# Nanobody rounds against the Actinomycetes pyrimidine deaminase RibD-like protein

Target, pyrimidine deaminase RibD-like protein (possibly one domain of it): MTDKQYLKDLYWMGESIRESEKCPFDANAFAVGSVVVYDDGSDLGLELARGYSRETGRIHAEESALSKIDADDPRLLKSTIYTTLEPCSIRASGNKSLGFEGCAYLVLARKIPRVVQAWSEPGTFVDCEGKELLRAANVEVVELHELADAAKENNLHLDLSA

Starting binder, a nanobody (VHH), numbered sequentially along the chain: EVQLVESGGGLVQPGGSLRLSCAASGFLFQYFPMSWVRQAPGKGLEWVSYISAFEIVINYADSVKGRFTISRDNSKNTLYLQMNSLRAEDTASYYCARTSRGGLIFTVWGQGTLVTVSS

A model of the two together, with the target as the first chain:
């Protein structure tokens, strides 16, 4: 990753953390923020949309951001989605009909080539199938470990002891 | 090493004002919510105020609403507490803390600065 790309990713992850501050409090749910950015050749690119957990109903941050962009928008082919927490794929077979926790599926469906995340859910879980699914489909997955503590600490209301 | 260092405490008359500062180092201050917590002599800890990293959420204890103002300058890695209309019951050691979202868990805090409100 180039110094310019790293600084751009750091900036947009900061904006994703800012979005996560808007989440309604829920003792049993993660507070996640997400921003979708098109690489228009400028230093920061062009923000297409942003979203946060439970912006409406039970929506995930990534789903909220992507819902504001036409599914066929050609700019998505050169976009990065920034998200403060790697969403777990649906662990029980991956067939949850609600889709709120299957953000890897949404990234693939929208053909977004790049994901940047700050923190993965810890504990006894193996990596979510989403990360492996994304990489197998040639989606670049970047982990910004420098902001992991900030993203994690926004979610200490959850018991993360594992 | 993560550090928080408070300053600006002192002796002040009732009705007076003080501004506390908290200098942060060793972590990316701009991405963390912060709180002020106080401990009156011989008493337990009392949460005072909270500010989110990007200042979207700001909260105060009922006992200080309208008199105290929390703020931050992320470019200087500094948290502030402006205390106006001070009362004798505001006498305490004031601690700056790095906190979880909503101010429920304090992950780092400093040594405190003493505020004494007395005639």
């Amino acid at each position: 990753m180039t110094d310019k790309q790293y600084l751009k990713d750091l900036y947009w992850m900061g904006e994703s953390i800012r979005e996560s501050e808007k989440c309604p409090f829920d003792a049993n749910a993660f507070a996640v923020g997400s921003v979708v950015v098109y690489d228009d050749g400028s230093d920061l690119g062009l923000e297409l949309a942003r979203g946060y957990s439970r912006e409406t109903g039970r929506i995930h941050a990534e789903e909220s951001a992507l819902s504001k962009i036409d599914a066929d928008d050609p700019r998505l082919l050169k976009s990065t989605i920034y998200t403060t927490l790697e969403p777990c794929s649906i662990r029980a077979s991956g067939n949850k009909s609600l889709g709120f926790e299957g953000c890897a599926y949404l990234v693939l469906a929208r053909k977004i080539p790049r994901v940047v995340q700050a923190w993965s859910e810890p504990g006894t879980f193996v990596d979510c199938e989403g990360k492996e699914l994304l990489r197998a489909a040639n989606v670049e997955v970047v982990e910004l470990h420098e902001l992991a503590d900030a993203a994690k600490e926004n979610n200490l209301h959850l018991d993360l002891s594992a | 090493e993560v550090q928080l260092v408070e300053s600006g405490g002192g002796l002040v008359q009732p009705g007076g004002s003080l501004r506390l500062s908290c200098a942060a180092s060793g972590f990316l201050f701009q991405y963390f919510p912060m709180s002020w917590v106080r401990q009156a002599p011989g008493k337990g800890l009392e949460w005072v105020s909270y500010i989110s990293a990007f200042e979207i959420v700001i909260n105060y204890a009922d006992s200080v609403k309208g008199r105290f103002t929390i703020s931050r300058d992320n470019s200087k890695n500094t948290l502030y507490l402006q205390m106006n209309s001070l009362r004798a019951e505001d006498t305490a050691s004031y601690y700056c803390a790095r906190t979880s979202r909503g101010g429920l868990i304090f992950t780092v805090w400093g040594q405190g600065t003493l505020v004494t409100v007395s005639s």

Everything below is computed: the complexes are predicted structures, and a design was judged a better or worse binder from its modelled interface, not from any measurement.

## Round 1: Y31->Q/F54->V

Binding of the target by this binder after Y31->Q/F54->V was predicted to deteriorate. In the starting design, binder Y31 in CDR1 lay against target G14 and L147. Binder F54 in CDR2 covered G14, I17, R18 and E21, and its backbone hydrogen-bonded to E21. The variant had no reliably modelled placement, so its new contacts can't be read. Both substitutions removed an aromatic ring, which probably left the helix surface around G14 and I17 less well covered, though the pair doesn't show which loss mattered more. The starting design remained the incumbent.

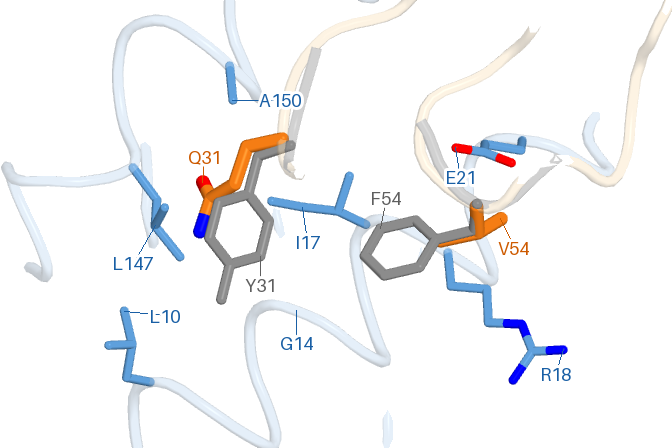
Y31->Q and F54->V laid onto the earlier design's pose, near target G14, I17, R18, E21 and L147, with the old side chains gray, the new ones orange and the target's residues blue. Here and below, any dashes link polar atoms that lie close in one sampled model; the description keeps to bonds found in a majority of the models.

## Round 2: F32->Q/F54->Y

Binding of this binder to the target, given F32->Q/F54->Y, was expected to drop. Binder F32, in CDR1, had rested on target D149, A150 and E153, while F54 in CDR2 held its broad contact with G14, I17, R18 and E21. Neither new side chain could be placed with confidence. Glutamine is polar but uncharged, so it likely gave up the ring's contact without offering a charge to the acidic D149 and E153. The tyrosine changed at the same time, so its share is unknown. The incumbent was kept.

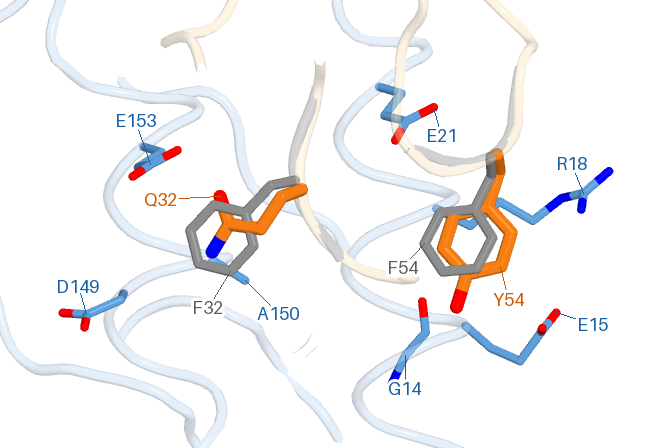
F32->Q and F54->Y, with target G14, R18, E21, D149, A150 and E153.

## Round 3: F32->R/I56->V/G102->L/F106->Y

Here was the call for F32->R/I56->V/G102->L/F106->Y: predicted binding was up, by a wide margin. In CDR1, binder R32 still lay along target D149 and A150 and now formed a salt bridge with E153. In CDR2, V56 gave up the contacts I56 had made with R18 and K22, but stayed against E21 and gained a backbone hydrogen bond to it. In CDR3, L102 met F25, where G102 had made no steady contact. Residue 106 had none before or after. The unchanged binder R101 also added side-chain hydrogen bonds to the backbones of S20 and E21.

A positive charge facing two acidic residues is a likely contributor, but four substitutions arrived together and none can claim the gain. All four were carried forward in the new incumbent.

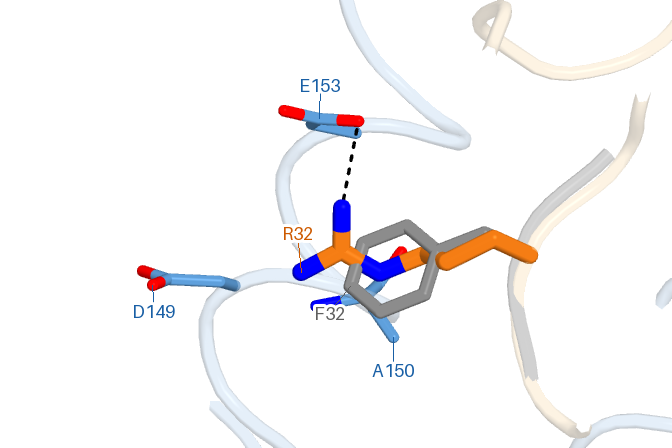
F32->R beside target D149, A150 and E153.

## Round 4: L28->F/Y31->L/S52->F/A53->G

L28->F/Y31->L/S52->F/A53->G seemed to diminish predicted affinity severely. Binder L28 and Y31, in CDR1, had touched target E146 and the G14/L147 surface respectively. In CDR2, S52 had hydrogen-bonded to E21 and A53 had reached the same residue through its backbone. No dependable pose emerged for the variant. Phenylalanine can't replace serine's hydroxyl, so the polar contact with E21 was probably one casualty, but with four changes at once the damage can't be apportioned. The round 3 design stayed the incumbent.

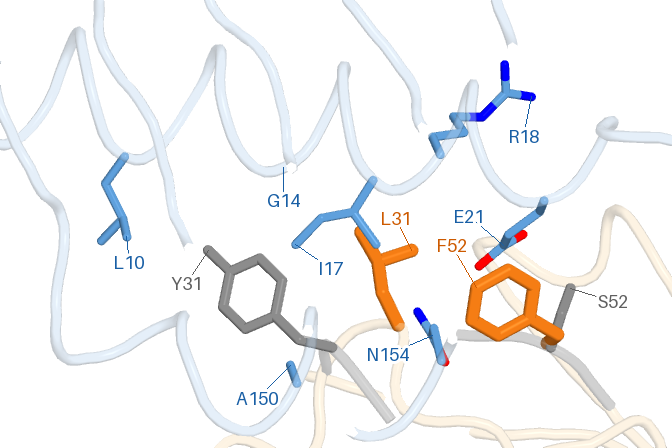
Y31->L and S52->F laid onto the earlier design's pose, near target G14, I17, R18 and E21.

## Round 5: R101->L/L104->I

It was R101->L/L104->I that was being evaluated, and the resulting binder was predicted to be a tighter binder of the target than the running best. Both positions are in CDR3. Binder R101 had hydrogen-bonded through its side chain to the backbones of target S20, E21 and C23, and had lain against C23, A31 and N154. L101 kept only contacts with E21 and N154. At 104, isoleucine stayed on F25 as leucine had. S100 lost its firm contact with L156.

The contact list got shorter, so it doesn't explain the gain. One possible reading is that an uncharged side chain was easier to bury here than arginine. Both substitutions were carried forward, giving a new incumbent.

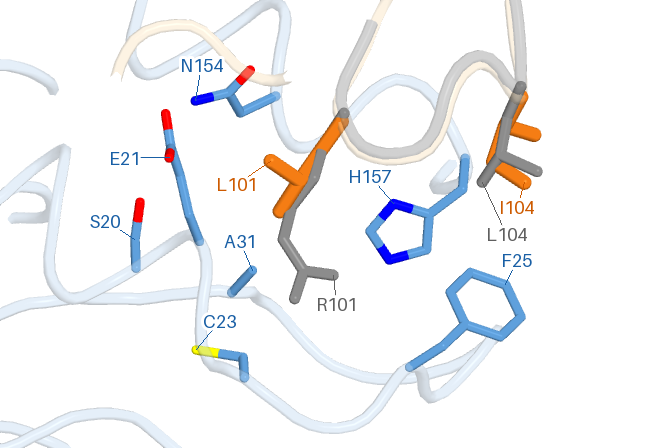
R101->L and L104->I, with target S20, E21, C23, F25, A31 and N154.

## Round 6: A53->T/F54->Q/S100->R/T107->K

The A53->T/F54->Q/S100->R/T107->K variant probably bound much less strongly, according to the model. In the incumbent, binder A53 and F54 in CDR2 both used their backbones to hydrogen-bond to target E21, and F54 also covered G14, I17 and R18. In CDR3, S100 made only slight contact near E153, N154 and L156, while T107 hydrogen-bonded to E153. The variant's pose was too uncertain to interpret. Two new positive charges near E153 did not rescue the design, and losing the aromatic ring at 54 may have hurt. The four effects can't be separated, and the incumbent stood.

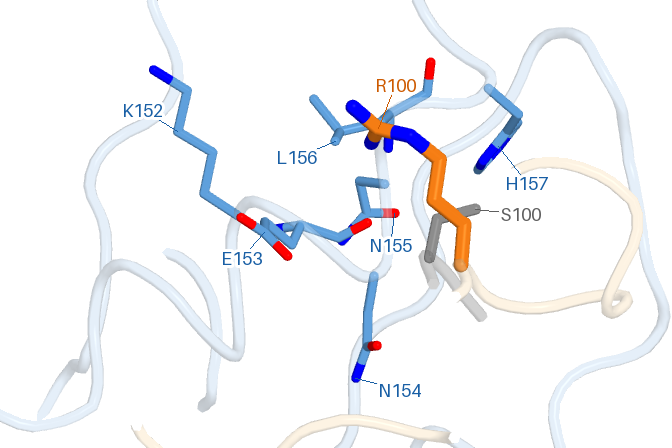
S100->R laid onto the earlier design's pose, near target E153, N154 and L156.

## Round 7: R98->H/I105->Q

Binding of the target by this binder after R98->H/I105->Q was predicted to deteriorate sharply. Both residues sit in CDR3. Binder R98 had formed a salt bridge with target E153, and I105 had rested on L156. The model offered no trustworthy position for either replacement. Histidine is often neutral and is shorter than arginine, while glutamine is polar where a greasy side chain had met leucine. Either mismatch could plausibly have contributed. The incumbent was unchanged.

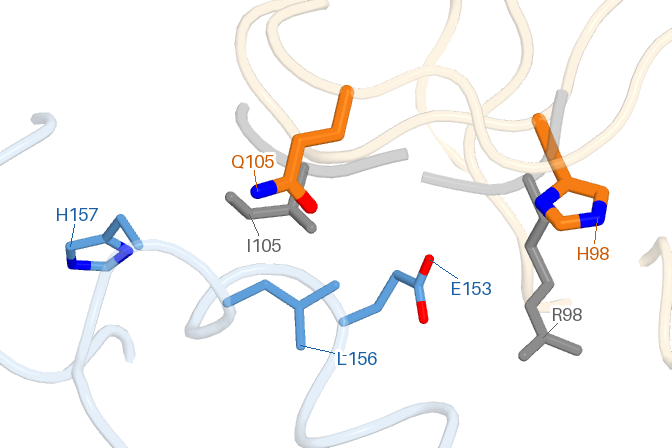
R98->H and I105->Q, with target E153, L156 and H157.

## Round 8: V56->T/S100->T/L101->R/I104->R

Binding of this binder to the target, given V56->T/S100->T/L101->R/I104->R, was expected to drop a long way. Binder V56, in CDR2, had lain against target R18 and E21. In CDR3, L101 had touched E21 and N154, I104 had met F25, and S100 had made only marginal contact. The new arrangement could not be modelled with confidence. Placing a charged arginine at 104, where isoleucine had faced the aromatic F25, was probably unfavorable, though three other substitutions came with it. The incumbent was retained.

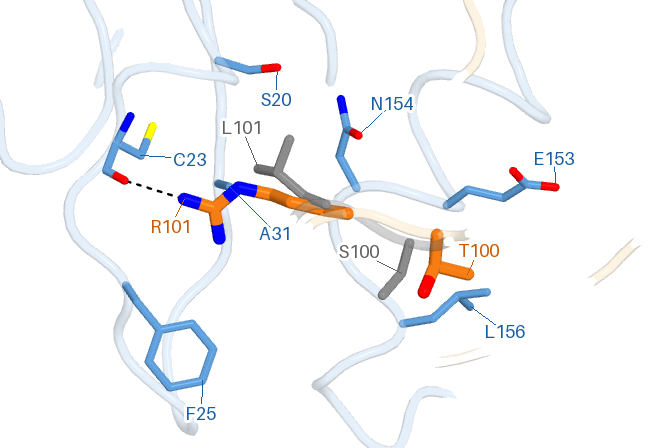
S100->T and L101->R, with target S20, C23, A31, E153, N154 and L156.

## Round 9: R32->F/L101->R

Here was the call for R32->F/L101->R: predicted binding was far down. Binder F32 kept contact with target D149, A150 and E153 but had no charge with which to hold the salt bridge to E153. R101 regained side-chain hydrogen bonds to the backbones of S20 and C23, contacts with C23, A31 and N154, and a backbone-to-backbone hydrogen bond with E153. S100 again rested on L156.

The lost charge pairing at 32 is a plausible cost. The richer contacts at 101 did not offset the overall decline, and the pair leaves the two effects entangled. The incumbent held.

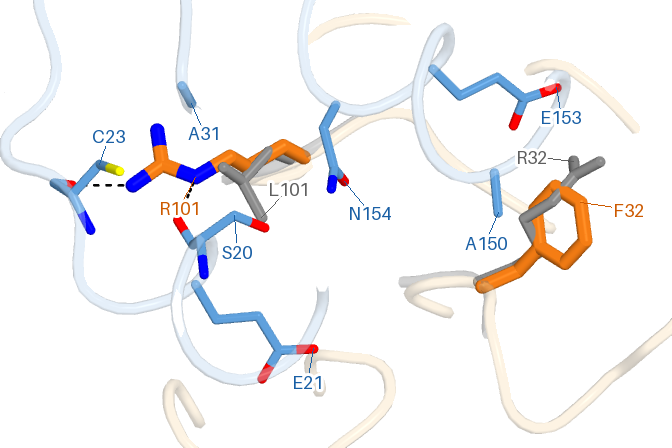
R32->F and L101->R, with target S20, C23, A31, A150, E153 and N154.

## Round 10: S52->H/F54->L

S52->H/F54->L seemed to diminish predicted affinity strongly. These CDR2 residues both served target E21: binder S52 through a hydrogen bond, and F54 through its backbone as well as its ring, which also covered G14, I17 and R18. The variant had no well-supported pose. Leucine is still hydrophobic but lacks the aromatic face, and histidine is much bulkier than serine, so either change may have disturbed the fit. The incumbent remained in place.

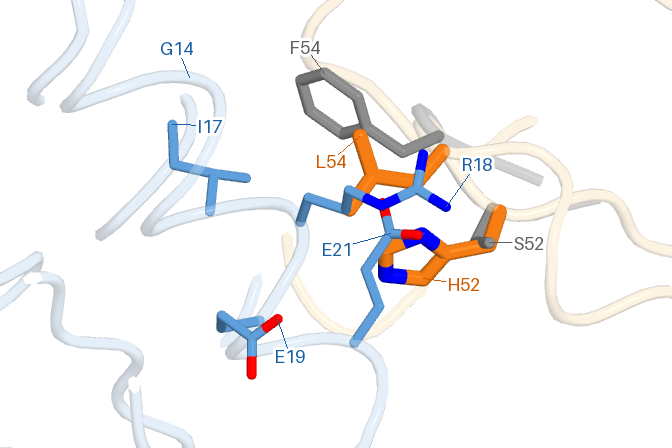
S52->H and F54->L laid onto the earlier design's pose, near target G14, I17, R18 and E21.

## Round 11: V56->G/L102->F

It was V56->G/L102->F that was being evaluated, and the resulting binder was predicted to be a looser binder of the target than the running best. In CDR2, binder V56 had lain against target R18 and E21; G56 kept only a backbone hydrogen bond to E21. In CDR3, residue 102 met F25 with either side chain. Glycine has no side chain to cover R18, which probably explains part of the decline, but the larger ring at 102 can't be ruled out. The incumbent was kept.

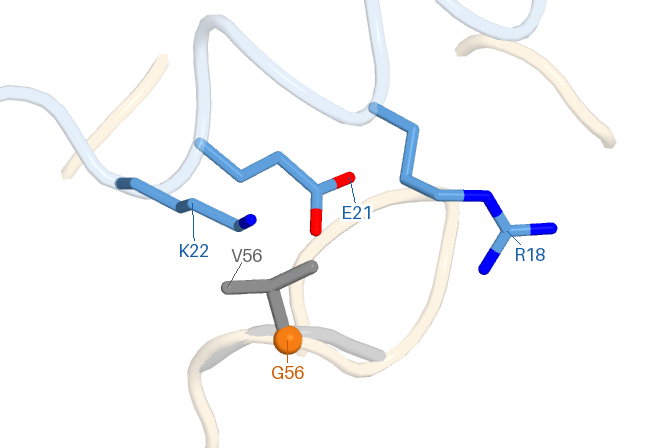
V56->G beside target R18, E21 and K22.

## Round 12: Y31->F/F54->Y/E55->F/T107->I

The Y31->F/F54->Y/E55->F/T107->I variant probably bound much less strongly, by the model's reckoning. In CDR1, binder F31 kept target G14 and L147 and added I17. In CDR2, Y54 retained all of F54's contacts and gained a side-chain hydrogen bond to the backbone of G14, while residue 55 made only passing contact with E21 before and after. V56 lost R18. In CDR3, I107 gave up T107's hydrogen bond to E153 but added contact with L156.

Isoleucine can't form that side-chain hydrogen bond, a likely penalty. Still, the contacts don't fully account for so large a fall. The incumbent stayed.

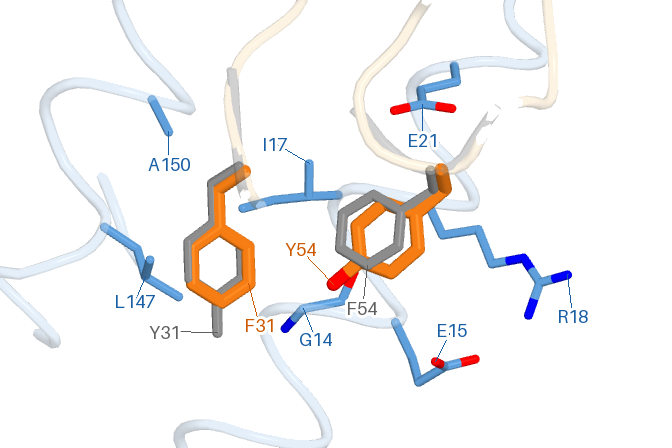
Y31->F and F54->Y, with target G14, I17, R18, E21 and L147.

## Round 13: L101->F/T107->W

Binding of the target by this binder after L101->F/T107->W was predicted to deteriorate greatly. Both substitutions are in CDR3. Binder F101 touched more of the target than L101 had, adding C23, F25 and A31 to E21 and N154, along with backbone hydrogen bonding to N154. W107 lay on E153 and L156 but lost threonine's hydrogen bond to E153, and V56 no longer touched R18. Two large aromatics may have been too bulky for this surface, since the added contacts don't explain the result. The incumbent was unaffected.

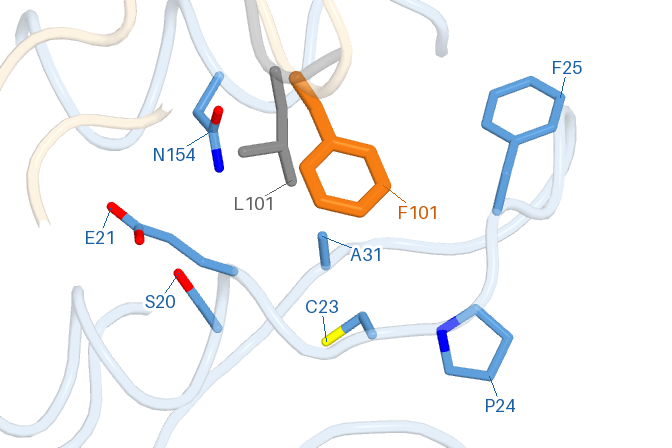
L101->F, with target E21, C23, F25, A31 and N154.

## Round 14: L101->V/I105->P

Binding of this binder to the target, given L101->V/I105->P, was expected to drop heavily. In CDR3, binder L101 had touched target E21 and N154, and I105 had rested on L156. The variant could not be placed reliably. Valine is smaller than leucine, and proline restricts the backbone, so a poorer loop fit is a reasonable inference. The two contributions can't be told apart. The incumbent continued.

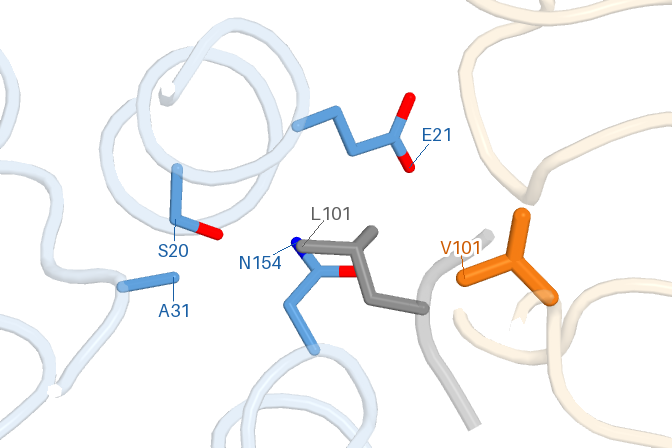
L101->V, with target S20, E21, A31 and N154.

## Round 15: F54->N/S100->A

Here was the call for F54->N/S100->A: predicted binding was down by a large amount. Binder F54, in CDR2, had covered target G14, I17, R18 and E21, whereas S100 in CDR3 had made only faint contact with E153, N154 and L156. No clear pose was available for the variant. Replacing a large aromatic with small, polar asparagine is the likelier source of harm, though the alanine was not tested separately. The incumbent stood.

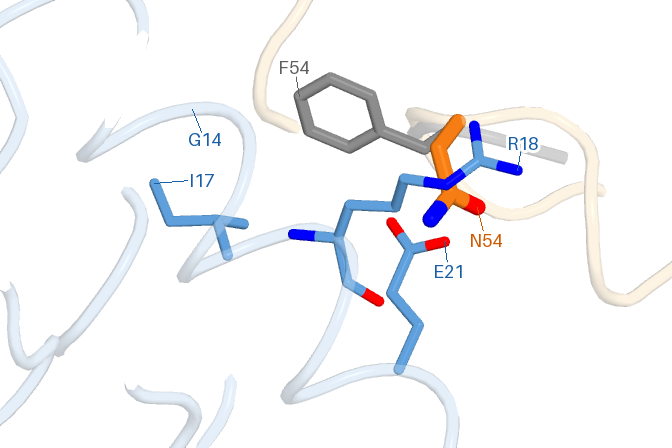
F54->N laid onto the earlier design's pose, near target G14, I17, R18 and E21.

## Round 16: R32->Y/A53->Y

R32->Y/A53->Y seemed to diminish predicted affinity markedly. Binder R32, in CDR1, had paired with target E153 and lain along D149 and A150. A53, in CDR2, had hydrogen-bonded to E21 through its backbone. The model gave no firm placement for either tyrosine. Tyrosine lacks arginine's positive charge, so the acidic patch probably lost its partner, while the much larger side chain at 53 may also have interfered. The incumbent was not replaced.

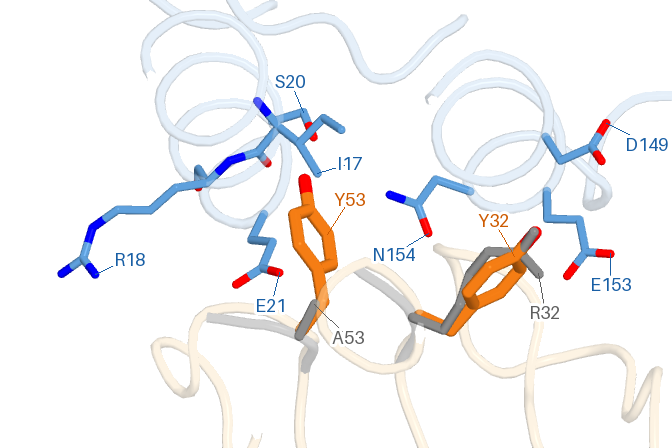
R32->Y and A53->Y laid onto the earlier design's pose, near target R18, E21, D149, E153 and N154.

## Final design

The best design overall was the one from round 5, carrying F32->R/I56->V/R101->L/G102->L/L104->I/F106->Y relative to the start. Its predicted binding was far better than the starting design's, with moderate confidence in the modelled interface.

Final binder: EVQLVESGGGLVQPGGSLRLSCAASGFLFQYRPMSWVRQAPGKGLEWVSYISAFEVVINYADSVKGRFTISRDNSKNTLYLQMNSLRAEDTASYYCARTSLLGIIYTVWGQGTLVTVSS

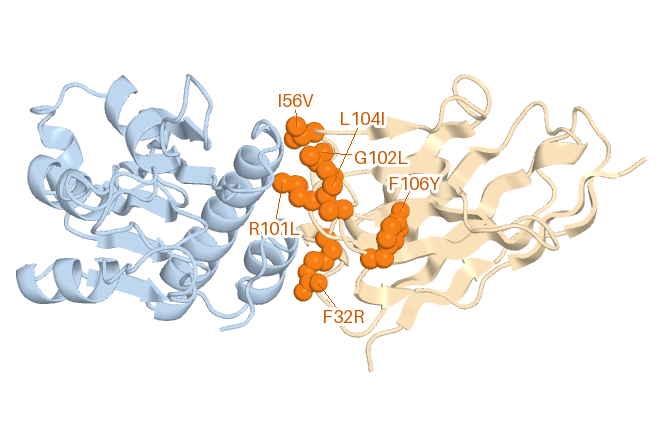
The whole final complex, with the target pale blue, the binder pale orange and the side chains that differ from the start shown as orange spheres.

## What this target wants from a binder

The predictions favor a binder that combines an aromatic anchor, well-placed positive charge and a hydrophobic CDR3. In CDR2, F54 covers target G14, I17, R18 and E21. Every replacement tried there, whether aliphatic, polar or tyrosine, came in a losing combination, so phenylalanine is the safest choice. Y31 supports the same region at G14 and L147. S52 and A53 are best kept small beside E21, and V56 adds modest cover over R18 and E21.

At the acidic patch, arginine at 32 and 98 suits E153, and T107 adds a hydrogen bond. Charge alone is not enough: arginine at 100, 101 or 104, or lysine at 107, appeared only in losing combinations after round 5. In CDR3, the predictions favor leucine at 101 and 102 and isoleucine at 104 and 105, facing a surface that includes F25 and L156.

The variants to avoid are those that strip the ring from 54, remove the charge at 32 or 98, or put polar or charged groups at 104 and 105. More contacts did not reliably mean better predicted binding, as position 101 showed. Nearly all of these lessons come from substitutions made together, so single changes would be needed to confirm them.